# Designing a minibinder against a Streptomyces DUF7848 domain-containing protein

Target sequence: MTRSVLRFVTHRIRQHPDTDVTFEAECLNCDWTATPSTDGAAVDLDCMRHTGRTEHGGFRRVCTSFALVERAE

Starting binder, 92 residues: GASAKAIKKAAVKLYHEVVEEYIEALLELEQLAKKGDKAAAKKKKKALKKKFKKKLKIFKKLLKAAGSGSSAAAKQLRRFRDRFKRFLKKLQ

The site combines target strand residues, including Thr22, Thr64 and Phe66, with loops spanning His16 to Asp20 and Trp32 to Thr38. Binder helix 1 lies across the strands and reaches both loops. Helix 3 meets target Ser37 and Thr38 and presents basic side chains to target Asp18 and Asp20.

All structures and outcomes here are computational predictions, not measurements. Each step mutates the template, meaning the best binder so far, and is compared with it.

## Step 1: A39K

A39K is predicted to be indistinguishable from the template, which stays unchanged. Binder position 39 lies in helix 2, where neither alanine nor lysine makes lasting contact with the target.

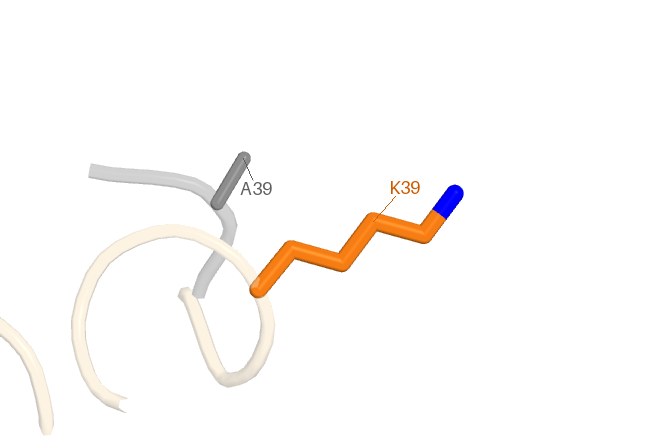
A39K, with no target residue near enough to draw; close-ups show the old side chain in gray, the new one in orange and target residues in blue. Only one of the repeated predictions is pictured each time, with dashes for its possible hydrogen bonds; only those that persist from model to model count as bonds in the text.

## Step 2: K8A

For the K8A variant, predicted affinity rises. In binder helix 1, Lys8 rests against target Thr35 and Pro36 and hydrogen-bonds to the proline's backbone. Ala8 keeps only the packing against Pro36, so the contacts alone do not explain the gain, though a small, helix-favoring residue may fit more easily here. K8A is carried forward.

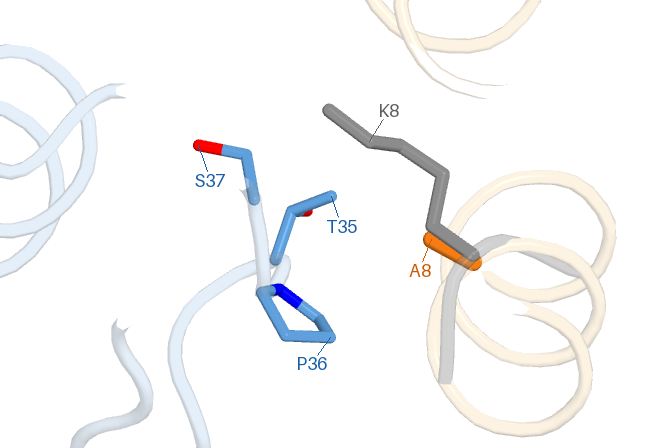
K8A beside target Thr35, Pro36 and Ser37.

## Step 3: I23K

When it comes to I23K, modelled binding gets far worse. Ile23, in binder helix 1, sits against the rings of target His16 and Phe66. Lysine keeps the histidine contact and hydrogen-bonds to the backbone of target Ala67, but loses Phe66. A polar bond appears to be a poor substitute for that hydrophobic packing, and Ile23 stays.

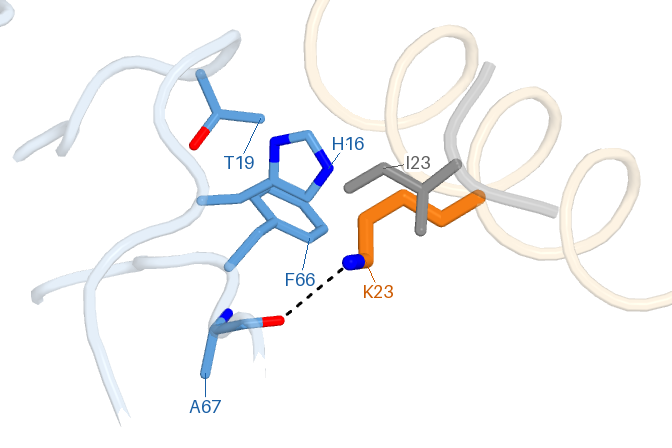
I23K with target His16, Thr19, Phe66 and Ala67.

## Step 4: R83M

R83M is expected to bind about as tightly as the template and is not kept. Arg83, in binder helix 3, forms a salt bridge with target Asp20, lies along Asp18 and Thr19, and hydrogen-bonds to the Asp18 backbone. Methionine only grazes target Asp18, suggesting that this polar network contributes little overall.

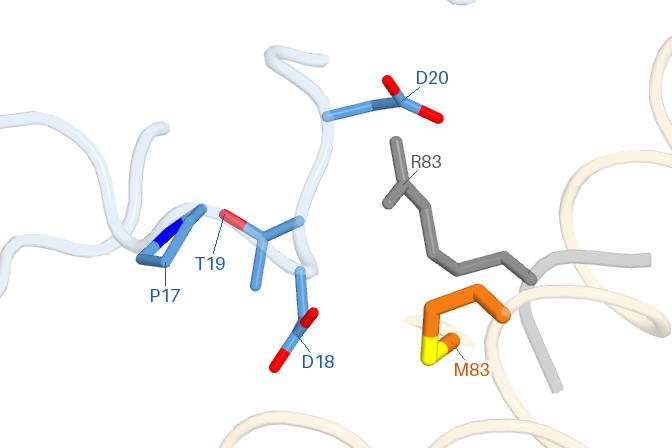
R83M beside target Pro17, Asp18, Thr19 and Asp20.

## Step 5: Y22Q, F80L, K90M

For the Y22Q, F80L and K90M variant, computed affinity falls, so the template stands. Binder Tyr22 in helix 1 brushes target Asp18. In helix 3, Phe80 rests on target Thr22 and Thr38, and Lys90 pairs with target Asp18. None of the replacements holds a contact. Lost aromatic packing or lost charge pairing could be responsible, but the effects cannot be separated.

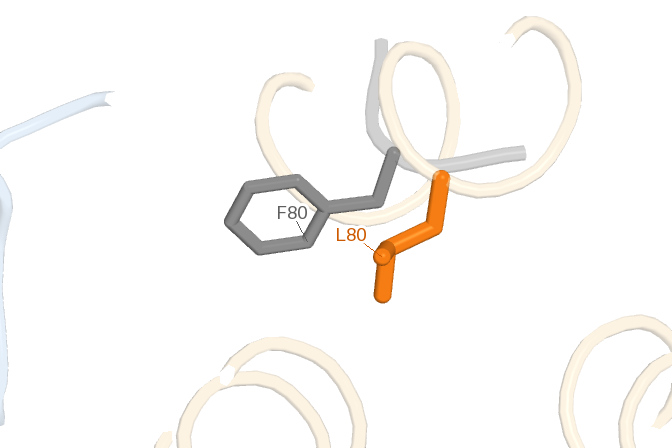
F80L, with the old binder superimposed on the new pose and no target residue near enough to draw.

## Step 6: R79Y

With R79Y, predicted binding stays where it was. In binder helix 3, Arg79 forms a salt bridge with target Asp20, while tyrosine hydrogen-bonds to that aspartate and leans against it. A neutral donor seems able to stand in for the charge. The template keeps arginine.

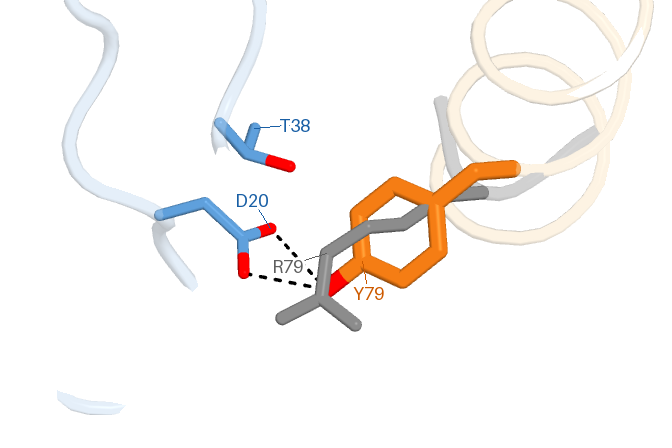
R79Y with target Asp20 and Thr38.

## Step 7: E20K

E20K is predicted to match the template and is set aside. Binder Glu20, in helix 1, lies against target Phe66, which lysine only skims. Neither forms a salt bridge with the target, which may be why reversing the charge matters little.

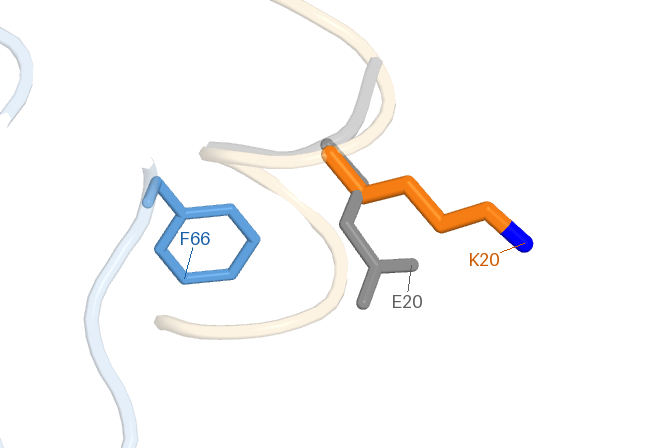
E20K beside target Phe66.

## Step 8: L48I, Q76N, R79K

For the L48I, Q76N and R79K variant, modelled affinity stays level, and the template is unchanged. Binder position 48, in helix 2, is off the interface. In helix 3, Asn76 preserves glutamine's contact with target Ser37 and its hydrogen bond to the Thr38 side chain, but loses the backbone bond. Binder Lys79 retains the salt bridge to target Asp20 and adds a hydrogen bond to Thr38, leaving the overall chemistry similar.

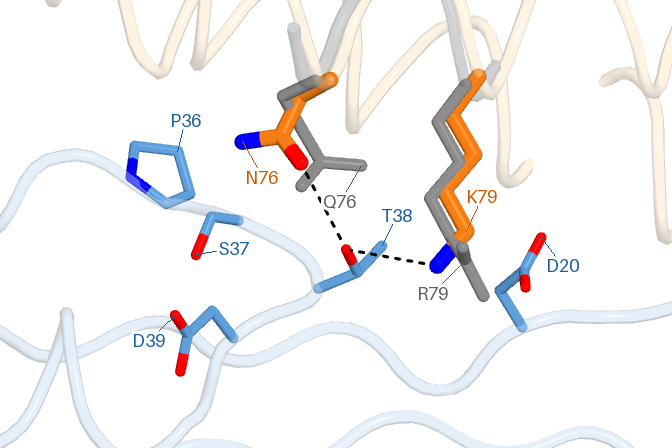
Q76N and R79K with target Asp20, Pro36, Ser37, Thr38 and Asp39.

## Step 9: R83K

When it comes to R83K, predicted binding holds steady. Lysine keeps the salt bridge with target Asp20 but gives up arginine's contacts with target Asp18 and Thr19, which again look dispensable. The template retains Arg83.

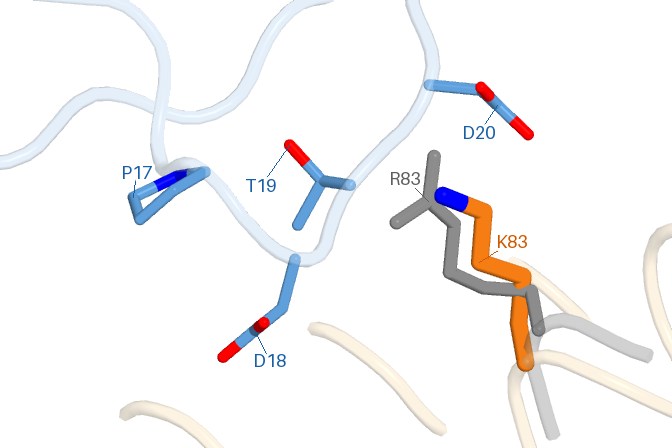
R83K beside target Pro17, Asp18, Thr19 and Asp20.

## Step 10: V19A, E20A, L48A

Together, V19A, E20A and L48A give a design predicted to bind more tightly than the template. In binder helix 1, Val19 touches target Thr19 and Phe66, whereas Ala19 keeps only Phe66. Binder Ala20 scarcely reaches that ring, and position 48 remains off the interface. The reduced contacts do not explain the gain, although alanine may stabilize the helices or ease crowding. No single mutation can take the credit, and all three are carried forward.

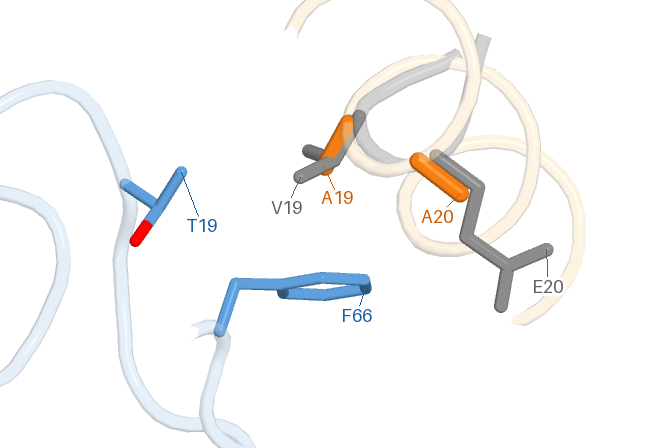
V19A and E20A with target Thr19 and Phe66.

## Step 11: Q76L

For the Q76L variant, computed affinity rises. Binder Gln76 contacts target Ser37 and hydrogen-bonds to the side chain and backbone of Thr38, while leucine simply rests against Ser37. Binder Arg79 and Arg83 settle against target Asp20, and binder Val12, Tyr15 and Phe80 lose some packing. Leucine favors helices and sheds water more cheaply than glutamine, which may outweigh the lost bonds. Q76L joins the template.

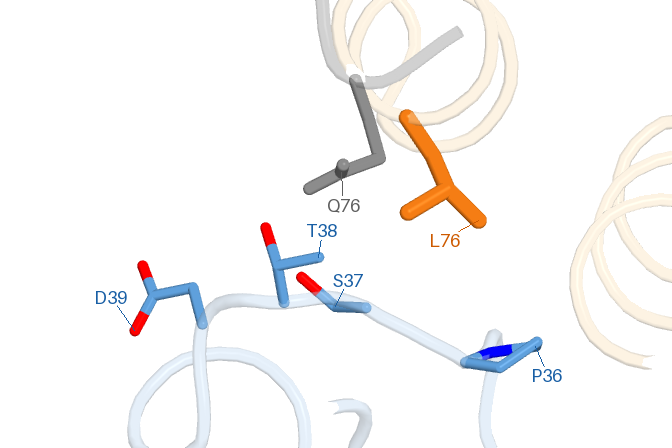
Q76L with target Pro36, Ser37, Thr38 and Asp39.

## Step 12: F87M

With F87M, modelled binding stays where it was. Phe87, in binder helix 3, lies against target Asp18, while methionine makes only glancing contact with target Asp18 and Thr19. The ring appears nonessential, but it remains in the template.

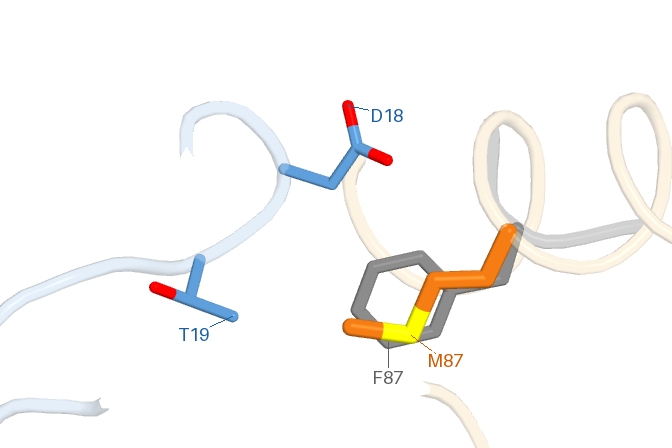
F87M beside target Asp18 and Thr19.

## Step 13: R79P, F80V, R83N

The combination of R79P, F80V and R83N is predicted to bind more loosely and is dropped. Binder Pro79 loses the salt bridge to target Asp20, Val80 no longer reaches target Thr22, and Asn83 reduces arginine's network to hydrogen bonding with target Asp20. Binder Arg86 gains contacts with target Asp18. Since position 83 tolerates other replacements, likelier causes are proline straining helix 3, the missing ring, or losing both arginines at once.

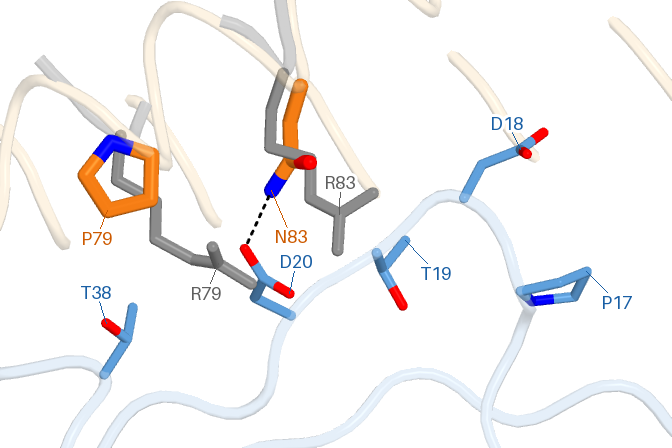
R83N and R79P with target Pro17, Asp18, Thr19, Asp20 and Thr38.

## Step 14: I23V, L26R, F87K

For the I23V, L26R and F87K variant, predicted affinity falls sharply, and the template stands. The shorter binder Val23 reaches target His16 but not Phe66. Binder Arg26, also in helix 1, loses leucine's faint contacts with target His16 and Asp18. Binder Lys87 trades packing against target Asp18 for a hydrogen bond to its backbone. The lost Phe66 contact echoes step 3 and is a plausible cause, though I23V is not tested alone.

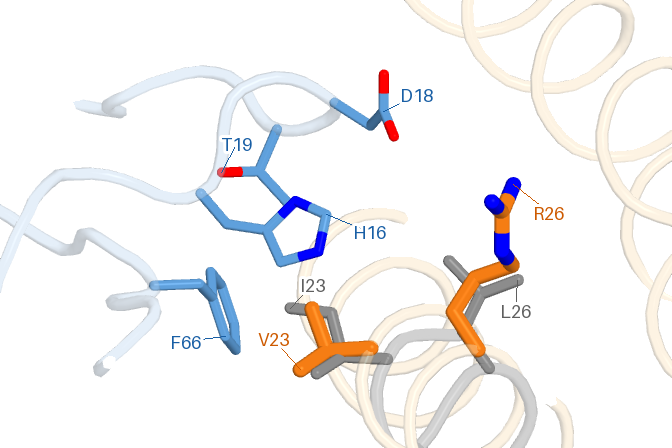
I23V and L26R with target His16, Asp18, Thr19 and Phe66.

## Step 15: A72R

When it comes to A72R, computed binding is essentially unchanged. Ala72, in binder helix 3, only brushes target Thr35. Arginine hydrogen-bonds to that residue's backbone, touches target Ala42 and forms a salt bridge with target Asp46. The cost of ordering and desolvating a long side chain may cancel these additions. A72R is not kept.

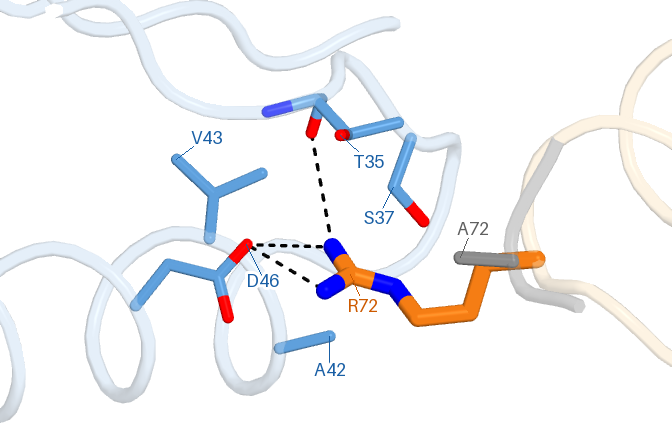
A72R with target Thr35, Ser37, Ala42, Val43 and Asp46.

## Step 16: A40G

A40G is predicted to be on a par with the template and is not adopted. Binder position 40, in helix 2, has no persistent target contact with either residue, and glycine's flexibility seems tolerated there.

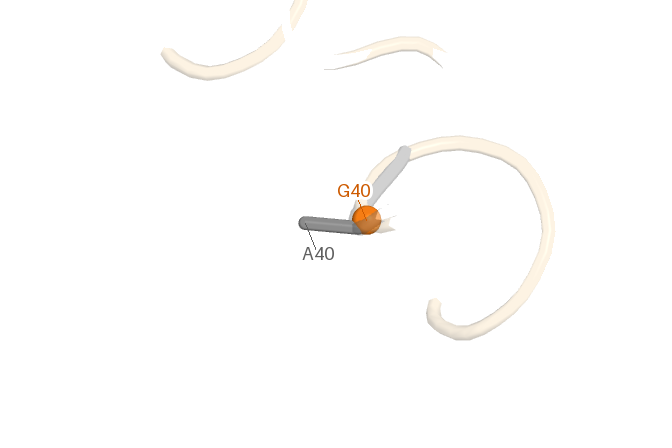
A40G, with no target residue near enough to draw.

## Step 17: R83D

For the R83D variant, modelled affinity stays level. Aspartate gives up arginine's contacts and puts a negative charge near target Asp20, which would ordinarily be unfavorable. A new hydrogen bond from binder Arg86 to the backbone of target Asp18 may compensate, but the methionine and lysine results suggest that position 83 is simply permissive. The template is unchanged.

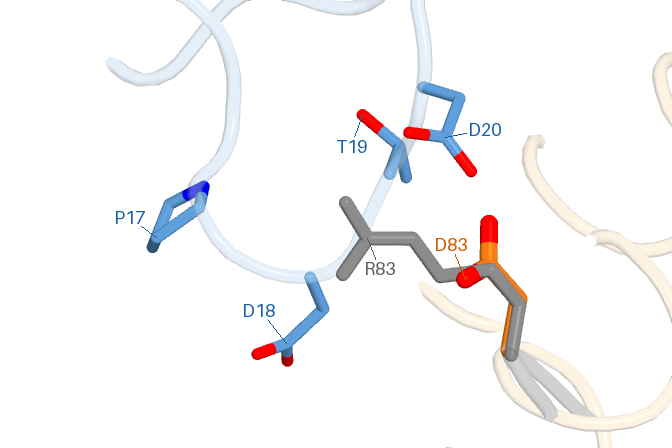
R83D beside target Pro17, Asp18, Thr19 and Asp20.

## Step 18: L29I, A72R, A73I

With L29I, A72R and A73I, predicted binding stays where it was. Binder position 29, in helix 1, remains out of contact. In helix 3, Arg72 again reaches target Thr35, Ala42 and Asp46, and Ile73 adds packing against target Thr35 that alanine lacks. The broader interface brings no evident benefit, and these mutations are not kept.

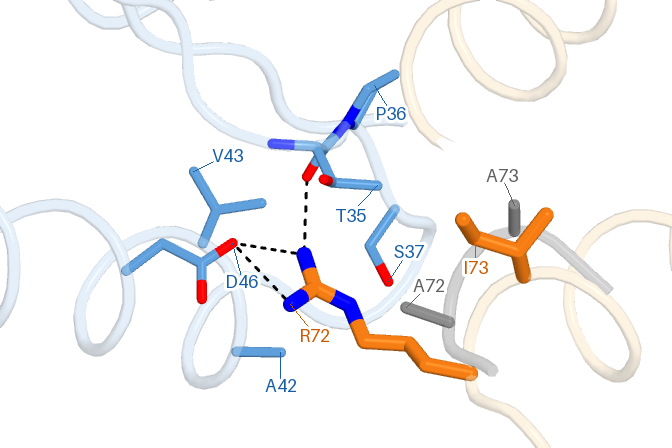
A72R and A73I with target Thr35, Pro36, Ser37, Ala42, Val43 and Asp46.

## The resulting design

The best design is the template from step 11, carrying K8A, V19A, E20A, L48A and Q76L. It is predicted to bind far better than the starting binder, and its interface is modelled with confidence.

Final sequence: GASAKAIAKAAVKLYHEVAAEYIEALLELEQLAKKGDKAAAKKKKKAAKKKFKKKLKIFKKLLKAAGSGSSAAAKLLRRFRDRFKRFLKKLQ

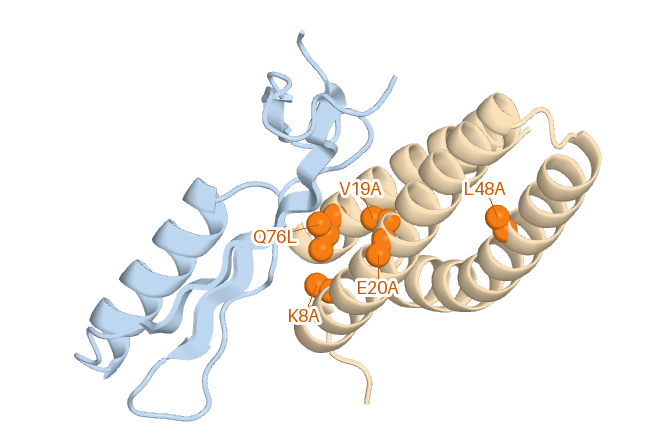
The final complex, with the target in pale blue, the binder in pale orange and side chains that differ from the start as orange spheres.

## What this target wants from a binder

The predictions most clearly favor a hydrophobic side chain at binder position 23 that reaches both target His16 and Phe66, as isoleucine does. Elsewhere in helix 1, binder Tyr15 and His16 supply rings that combine packing and hydrogen bonding around target Thr22, while binder Lys5, Lys9 and Val12 meet the target loop bearing Thr33 and Pro36. These five are never mutated, so their value is inferred from structure alone.

The predictions also favor alanine at binder position 8, against target Pro36, and leucine at 76, against target Ser37, even at the expense of hydrogen bonds. Alanines at binder positions 19, 20 and 48 are favored as a group.

In helix 3, binder Phe80 looks worth keeping, although both unfavorable variants that replace it carry other mutations. Binder position 79 accepts either a positive charge or a neutral hydrogen-bond donor facing target Asp20. Position 83 is permissive despite its extensive contacts, and extra contacts from 72 and 73 bring no predicted gain.

The predictions argue chiefly against a charged residue at binder position 23. On evidence from combined mutations, they also caution against shortening that side chain, placing proline in helix 3, or stripping aromatic packing and salt bridges from that helix together.